The binder, a nanobody, covered a largely hydrophobic surface on an ATPase from an unclassified Butyrivibrio. Helices, a strand and the loops between them presented aliphatic and aromatic side chains there, along with a few charged ones. All structures and binding effects described here were computed, and none was measured in an experiment.

Target sequence: MTDYFYTRKEQLEKLLSKYEFEACKLPDGTLAIYNNGARCYHHTKTKEGKSTRSYIPKENYDLVRKLARKTLLLDNIRDAKNELAAIKAYLKVRKKCRYNDILSKNSPYLQFLSPQFAWLDDDGYESNPNHPEALIIKAPKGQFVRSKSEAIIAYALFENHLSYQYEAKQIIDNIIVYPDFSIRHPGNGKTYIWEHFGLADQITYQNSMTSKIRNYINAGYVPGDNLILTFETKDCPLDISYVHTLIQYHFGPFENRI

Starting binder sequence: EVQLLESGGGEVQPGGSLRLSCAASGFTLRPVMMSWYRQAPGKQREWVSVIYPGGFTLYAESVKGRFTISRDNAKNTLYLQMSSLRAEDTAVYYCTSIGPPATGGGRAGLYWGQGTLVTVKP

The two are predicted to dock like this:
Amino acid sequence: MTDYFYTRKEQLEKLLSKYEFEACKLPDGTLAIYNNGARCYHHTKTKEGKSTRSYIPKENYDLVRKLARKTLLLDNIRDAKNELAAIKAYLKVRKKCRYNDILSKNSPYLQFLSPQFAWLDDDGYESNPNHPEALIIKAPKGQFVRSKSEAIIAYALFENHLSYQYEAKQIIDNIIVYPDFSIRHPGNGKTYIWEHFGLADQITYQNSMTSKIRNYINAGYVPGDNLILTFETKDCPLDISYVHTLIQYHFGPFENRI
Amino acid sequence: EVQLLESGGGEVQPGGSLRLSCAASGFTLRPVMMSWYRQAPGKQREWVSVIYPGGFTLYAESVKGRFTISRDNAKNTLYLQMSSLRAEDTAVYYCTSIGPPATGGGRAGLYWGQGTLVTVKP
């Protein structure tokens, strides 16, 4: 994913700055080790560029430790530089948004493509105003969600190129609801609802959960069809492969879509 | 191959009871969502009840309080206990499951049984 590579690039740049600063504090020269550590030498160059070698006696092994640490640090710097160069090359070659330009929200091509490419708005919709402090888990599209399970579902929807809104306001039979996900079905253009219930075995939560589900059913949503429900309990956590099974069932096939 | 085989249908008087069974085979792993649907003659198929992984159950309003869905994971069998039956409950009842790809690599999908007829006499 592109977000991973941008994040990793920033991490490596910070790491290199730290490592290079630490390396500046360590002695010049390199460590040469002979006879499995019985003899250690300090290799340096004179100002004239000649290589010199000085035996390091045991009472001076603080120098050996510093030189060994520097060797490790320089190896880590080389590895980080190699990874950073590979990431920069990847990002340069992979032009951002090129294959997304045709499918972008305001693309003039969307009017001539199949309805499955019609997007729900990614921003500017009213969302659940309650408990904004609980929006702490990173999700796609620069959004935050309330649980790791919601993030798993969001990433699965995003990776399958499904148009969705997190906690978008819906009015269903004159009742305001904020489904976890409202999803544009690519085959029929209808909005599907996915609700995840992370505390389904707690008695105090069950009444709220049941009431919400009843509102959807009374409005004509059908569990296992246009109402996708997932439940977590202490003994039955969310299964990632089940999330993919549900996506494939409800929204597949994805083959032959451009 | 995933197969769902319903049984337990038959004729019953109004107010009577029946228990439907659905034996599942060809599932290789985990508990999945399983449902009952029904289709009366000349009508569209309608959802009746569902049981989710972890045991949570839901019912259509028309059957709530009269029907009970359950599952025996050891026997890999889904049940529908029907009581206080009415003439409008007359339908072919179908067991369904959303499950992983079939053995040999297929798509994940909704699997259906062939149905069992329930007739509630007028």
């Amino acid at each position: 994913m592109t977000d991973y590579f941008y994040t990793r690039k920033e991490q490596l740049e910070k790491l290199l700055s730290k490592y290079e600063f630490e390396a500046c504090k360590l002695p010049d020269g390199t460590l040469a080790i002979y006879n499995n550590g019985a003899r250690c030498y300090h290799h340096t160059k004179t100002k004239e560029g000649k290589s010199t070698r000085s035996y390091i006696p045991k009472e001076n092994y603080d120098l050996v430790r510093k030189l060994a640490r520097k060797t490790l640090l320089l190896d880590n710097i080389r590895d980080a530089k190699n990874e950073l160069a590979a990431i920069k090359a990847y990002l340069k070659v992979r032009k951002k948004c090129r294959y997304n330009d045709i499918l972008s929200k305001n693309s003039p091509y969307l009017q001539f493509l199949s309805p499955q490419f019609a997007w729900l708005d990614d921003d500017g919709y009213e969302s659940n105003p309650n408990h904004p402090e609980a929006l702490i888990i990173k999700a796609p599209k620069g959004q935050f969600v309330r649980s790791k399970s919601e993030a798993i579902i969001a990433y699965a929807l995003f990776e399958n190129h499904l148009s969705y809104q997190y906690e978008a306001k819906q009015i269903i039979d004159n009742i305001i609801v904020y489904p976890d996900f409202s999803i544009r079905h690519p085959g029929n253009g209808k909005t599907y609802i996915w609700e995840h219930f992370g505390l389904a075995d707690q008695i105090t939560y069950q009444n709220s959960m049941t009431s919400k589900i009843r509102n959807y059913i009374n409005a004509g949503y059908v569990p296992g069809d246009n109402l996708i429900l997932t439940f977590e309990t202490k003994d039955c956590p969310l299964d990632i492969s089940y999330v993919h099974t549900l996506i494939q069932y409800h929204f597949g096939p994805f083959e032959n879509r451009i | 191959e995933v197969q769902l085989l319903e049984s337990g249908g038959g004729e019953v008087q109004p107010g009577g009871s029946l228990r439907l069974s659905c034996a599942a085979s060809g599932f290789t792993l985990r508990p999945v969502m399983m449902s009952w649907y029904r289709q009366a003659p000349g009508k569209q198929r309608e959802w009746v009840s569902v049981i989710y992984p972890g045991g949570f159950t839901l019912y259509a309003e028309s059957v709530k309080g009269r029907f009970t869905i359950s599952r025996d994971n050891a026997k890999n069998t889904l049940y529908l206990q029907m009581s206080s039956l009415r003439a409008e409950d007359t339908a072919v009842y179908y067991c369904t499951s959303i499950g992983p790809p079939a053995t040999g690599g297929g798509r994940a999908g909704l699997y259906w049984g062939q149905g069992t007829l329930v007739t509630v006499k007028p």

Residues are numbered sequentially along each chain, without an antibody numbering scheme. Each trial was made on, and compared with, the best design so far, called the parent.

The first trial made P31K in CDR1, where the proline had no steady contact with the target. Where P31K was made, the binder's predicted affinity climbed, and the variant became the parent. Lys31 only grazed target Tyr242, but binder Val32 now packed on that ring and Met33 formed a backbone hydrogen bond to it. Binder Arg107 also bonded to the backbone of target Tyr249, while Arg30 lost its salt bridge to target Asp239 and binder Pro53 left Tyr242. Removing the proline probably let the loop settle around Tyr242.

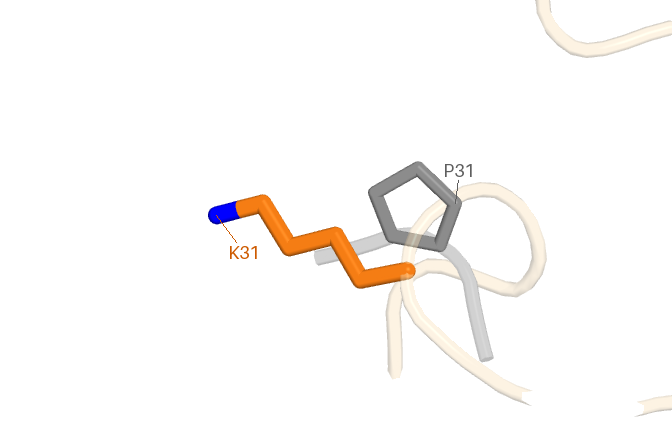
P31K, with no target residue near enough to draw; close-ups show the old side chain in gray, the new in orange and target residues in blue. Only one of the repeated predictions is pictured each time, with dashes for its possible hydrogen bonds; the text counts only contacts that most of the models share.

The second trial combined F56L/L58D/G99A. In CDR2, Phe56 had rested on target Met209, Ile213 and Phe231, and Leu58 on target Ile213 and Pro223; Gly99 in CDR3 had brushed target Thr245. The combination was worth a look because it severely impaired predicted binding, and it was dropped. The pose shifted, with Leu56 against target Gln206 and Thr210, Asp58 salt-bridged to target Arg214, and binder Val32 and Met33 parted from target Tyr242. The salt bridge apparently could not repay the lost hydrophobic packing, though no single mutation could be blamed.

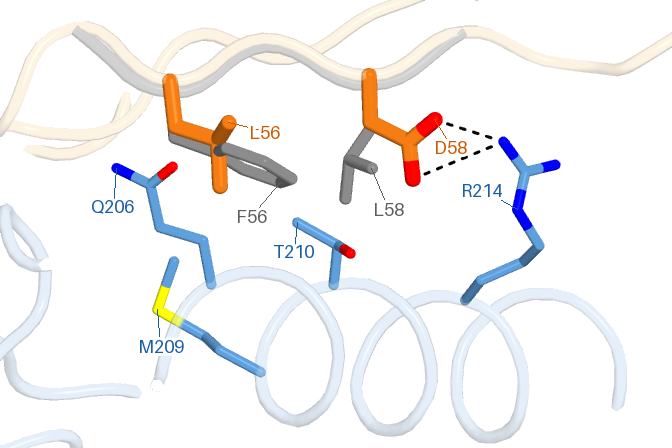
F56L and L58D, with target Gln206, Met209, Thr210 and Arg214.

Next, K31R replaced the lysine that grazed target Tyr242. Basically, it pushed predicted binding nowhere, and Lys31 stayed. Arg31 formed a salt bridge with target Asp239, but such pairs often gain little over their interactions with water, which may have been the case here.

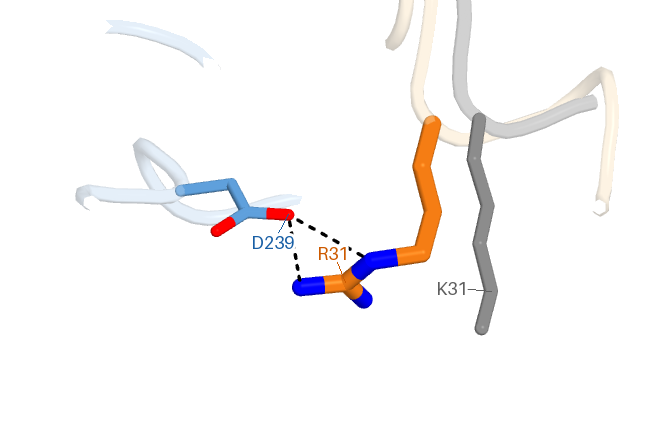
K31R, with target Asp239.

The fourth trial made V32P/T103F/G104F. Val32 had packed on target Tyr242, whereas Thr103 and Gly104 in CDR3 had no steady partners. These mutations badly compromised predicted affinity and were discarded. The variant could not be placed reliably on the target, so its contacts were unknown. Proline may have distorted CDR1, or the added rings may have disturbed CDR3.

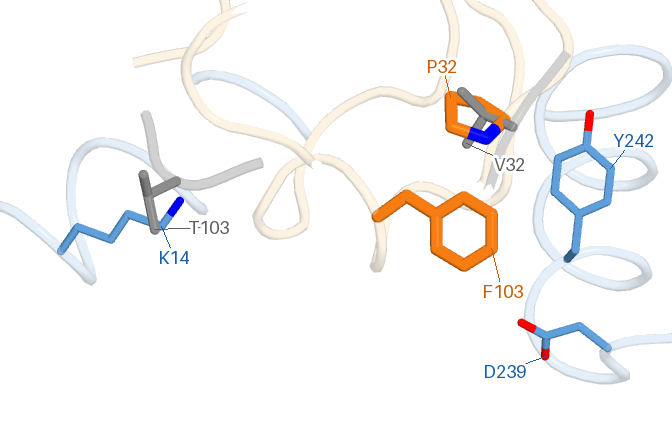
V32P and T103F laid onto the parent's pose, with target Lys14, Asp239 and Tyr242.

Y52F removed the hydroxyl from a CDR2 tyrosine lying against target Leu229 and Phe231. Its effect on predicted binding, judged against the parent, was a large reduction, so Tyr52 stayed. No trustworthy pose emerged, and the parent's ring contacts did not explain why the hydroxyl mattered so much.

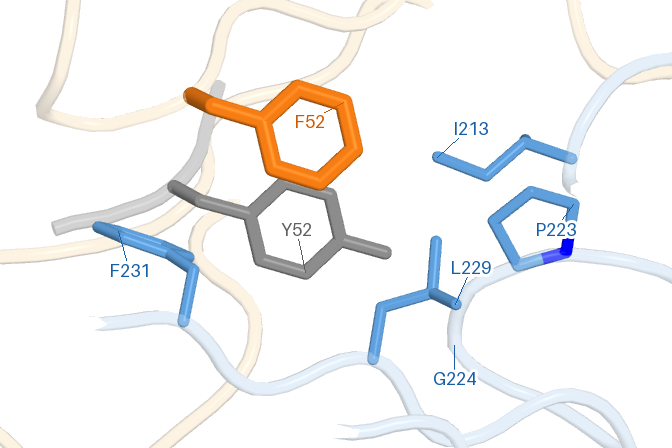
Y52F, with target Ile213, Pro223, Gly224, Leu229 and Phe231.

The sixth trial made F56L alone, replacing the ring that lay on target Met209, Ile213 and Phe231. With this change, predicted affinity fell, and Phe56 was retained. The pose shifted, Leu56 kept only Phe231, and binder Arg107 lost its bond to target Tyr249. Leucine seemed too small to span the patch. The loss was milder than in the second trial, suggesting that L58D, G99A or both had added harm there.

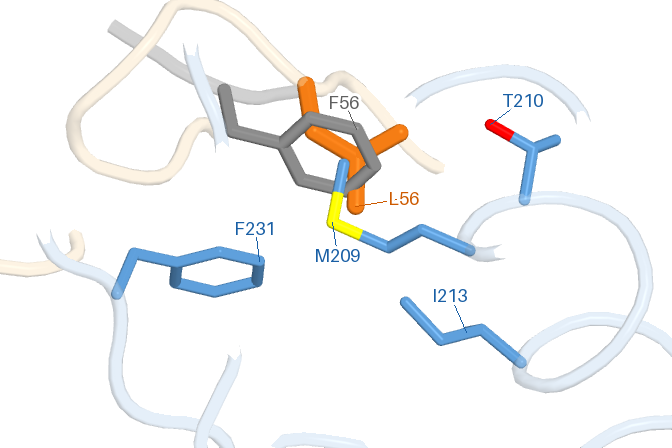
F56L, with target Met209, Thr210, Ile213 and Phe231.

Then came R30S/G54A/T103G. Arg30 and Thr103 had no steady contacts, and Gly54 in CDR2 lightly touched target Thr233 and Cys236. This set merited a look because it improved predicted binding, and all three mutations were carried forward. Ala54 packed on target Phe231 and Cys236, while Ser30 and Gly103 stayed free. Binder Phe56 exchanged target Ile213 for Ala200 and Thr233, and binder Ile98 gained a backbone hydrogen bond to target Tyr242, although Arg107 lost its own to target Tyr249. The new methyl group plausibly filled a small gap, but its contribution was not isolated.

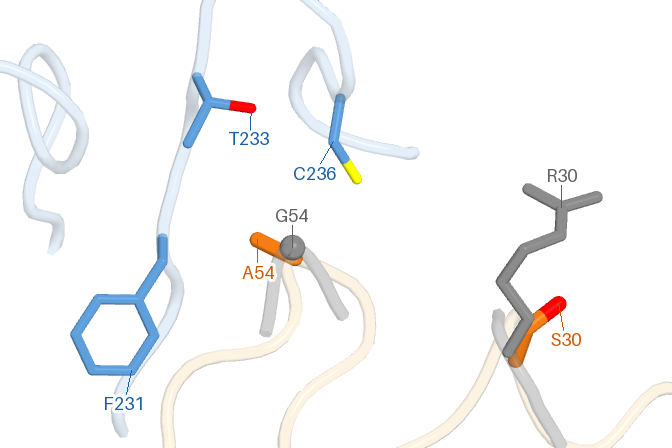
G54A and R30S, with target Phe231, Thr233 and Cys236.

G104R changed a CDR3 glycine that had no lasting contact with the target. In essence, it moved predicted binding neither up nor down, and it was not kept. The arginine found no partner either, presumably because it faced solvent.

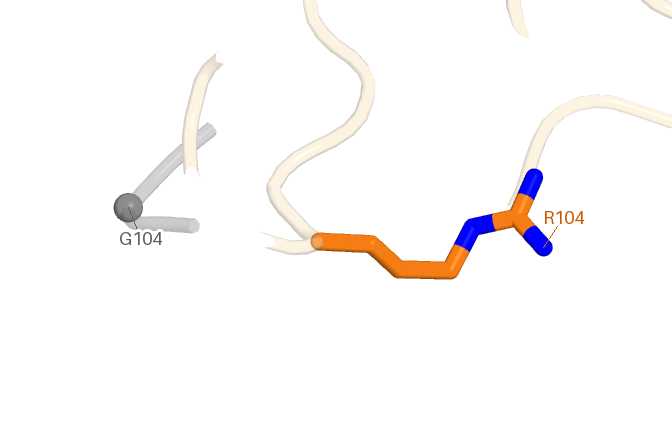
G104R, with no target residue near enough to draw.

The ninth trial, M33S, shortened a CDR1 residue that packed on target Gly224 and made a backbone hydrogen bond to target Tyr242. The mutation compromised predicted affinity, so Met33 remained. Ser33 kept the backbone bond and added another hydrogen bond to Tyr242, but no longer reached Gly224. Methionine's nonpolar bulk was probably worth more than the extra polar contact.

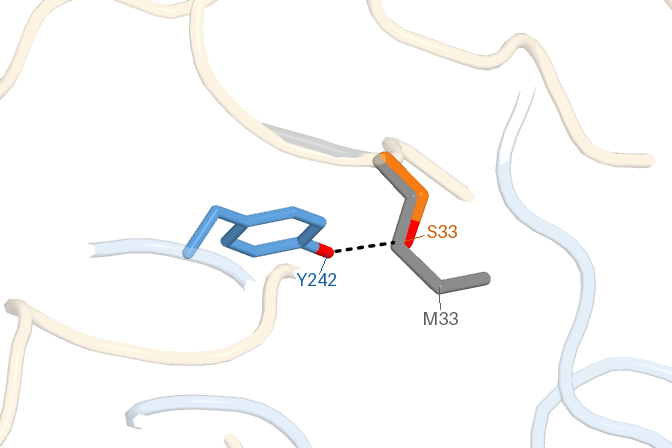
M33S, with target Tyr242.

I98V trimmed a CDR3 residue that leaned on target Tyr249 and had a backbone hydrogen bond to target Tyr242. Relative to the parent, the effect on computed binding was a reduction, and the variant was set aside. Val98 still touched Tyr249, but the hydrogen bond was gone, suggesting that the side chain helped position the backbone.

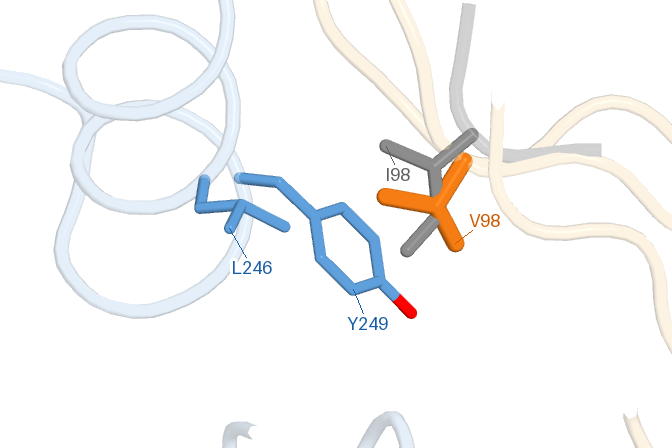
I98V, with target Leu246 and Tyr249.

I98L replaced the same isoleucine, with its contacts to target Tyr242 and Tyr249, by an isomer. Where leucine was introduced, predicted affinity dropped, and Ile98 stayed. Leu98 packed on target Leu246 and Tyr249, yet it too lost the backbone bond, and binder Phe56 left target Thr233. Since valine preserved the branching and leucine the size, the position seemed to need both.

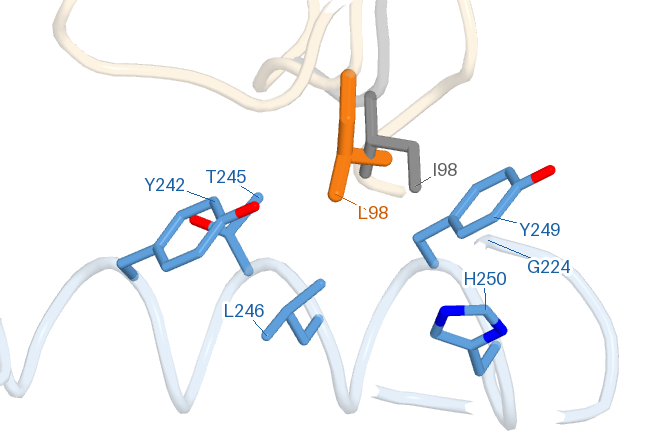
I98L, with target Gly224, Tyr242, Thr245, Leu246, Tyr249 and His250.

The twelfth trial made K31P/V32P/L58V. Lys31 had grazed target Tyr242, Val32 had packed on it, and Leu58 had lain on target Ile213 and Pro223. Basically, the trio pushed predicted binding downward, and the parent stood. Neither proline held a contact, and Val58 reached only Ile213. Binder Met33 and Ile98 lost their backbone bonds to Tyr242, and Met33 also left target Gly224. A stiffened CDR1 was a plausible cause, though the shorter residue at 58 may have contributed.

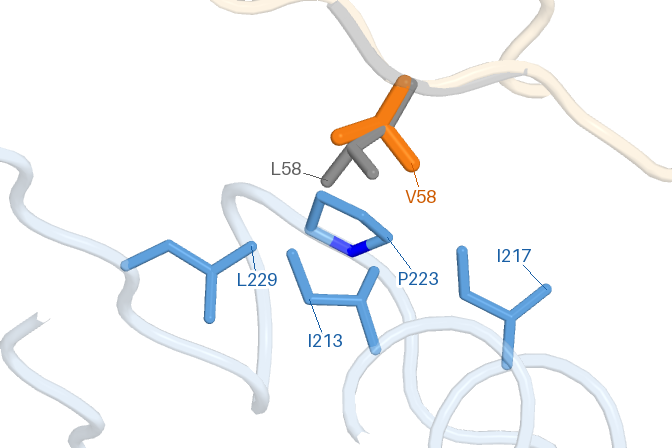
L58V, with target Ile213, Ile217, Pro223 and Leu229.

G99V added a branched side chain where glycine had brushed target Thr245. The mutation boosted predicted affinity and was carried forward. Val99 itself still only skimmed Thr245, but its binder neighbor Pro100 now packed on that residue. Valine allows fewer backbone conformations than glycine, so it may have steadied CDR3 against the target helix.

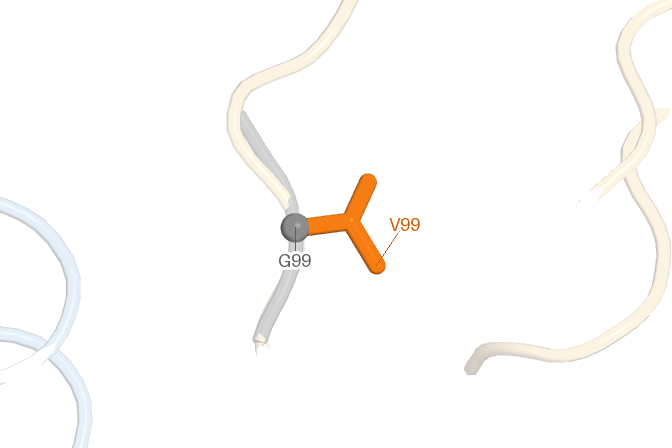
G99V, with no target residue near enough to draw.

Further along CDR3, P101H replaced a proline in glancing contact with target Gln248. It was worth noting because it left predicted binding about the same, and Pro101 was kept. His101 had no steady partner, so the original contact had probably contributed little.

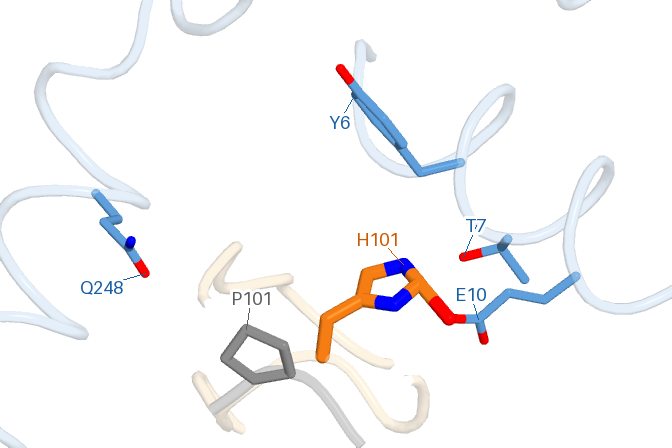
P101H, with target Tyr6, Thr7, Glu10 and Gln248.

The fifteenth trial made V32P/L58F/I98V. Val32 had packed on target Tyr242, and Leu58 on target Ile213, Ile217 and Pro223; Ile98 had touched target Leu246 and Tyr249 while bonding to Tyr242. The effect on predicted binding, judged against the parent, was a reduction, and the mutations were dropped. In a shifted pose, Pro32 had no steady contact, Phe58 traded Pro223 for target Thr210, and Val98 kept only Tyr249. Binder Met33 lost its bond to Tyr242, and Ala54 left target Cys236. Losing the hold on Tyr242 probably mattered, but I98V had already been unfavorable alone, so the roles of the other mutations stayed uncertain.

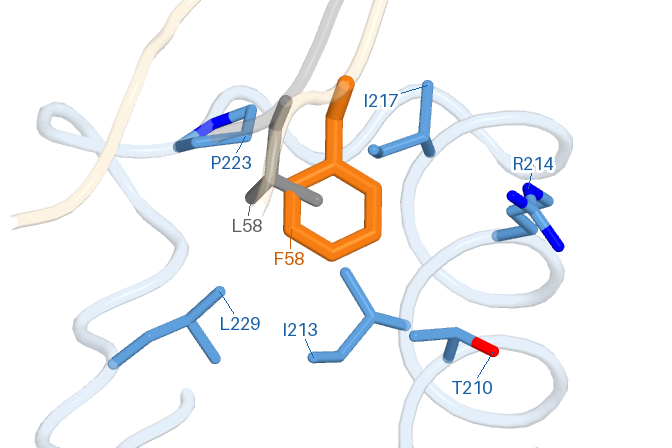
L58F, with target Thr210, Ile213, Arg214, Ile217, Pro223 and Leu229.

The best design overall came from the thirteenth trial and carried R30S/P31K/G54A/G99V/T103G. It was predicted to bind far better than the starting design, with a confidently modelled interface.

Final binder sequence: EVQLLESGGGEVQPGGSLRLSCAASGFTLSKVMMSWYRQAPGKQREWVSVIYPAGFTLYAESVKGRFTISRDNAKNTLYLQMSSLRAEDTAVYYCTSIVPPAGGGGRAGLYWGQGTLVTVKP

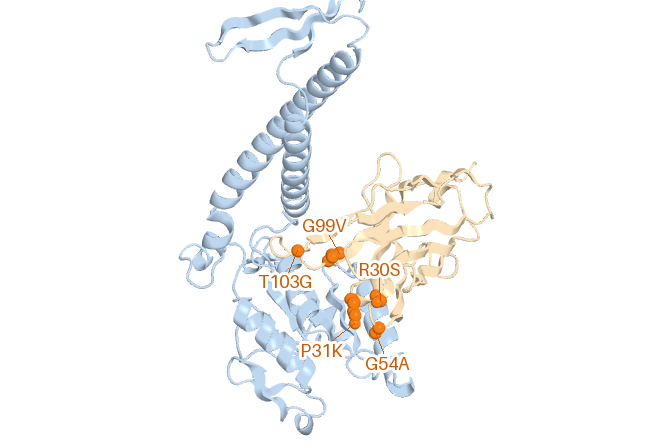
The final complex, with the target in pale blue, the binder in pale orange and the side chains that differ from the start as orange spheres.

Against this target, the predictions favored hydrophobic coverage joined to backbone hydrogen bonds with target Tyr242. Binder Met33 and Ile98 supplied those bonds, with a long nonpolar side chain preferred at 33 and isoleucine's particular shape at 98, and Val32 packed alongside. In CDR2, they favored tyrosine with its hydroxyl at 52 and an aromatic ring at 56, both against target Phe231. A small alanine at 54 and leucine at 58 belonged to the best design but were never tested alone, and framework Trp47, on target Ile217, Val222 and Pro223, was never varied.

Beside these contacts, the predictions favored residues that seemed to shape the binder's loops: lysine or arginine over proline at 31, and valine over glycine at 99. They argued against shrinking 33, 56 or 98 and, less certainly because these came only in combinations, against proline at 32 or a charge at 58. An added salt bridge or hydrogen bond brought no predicted gain where packing was lost along with it.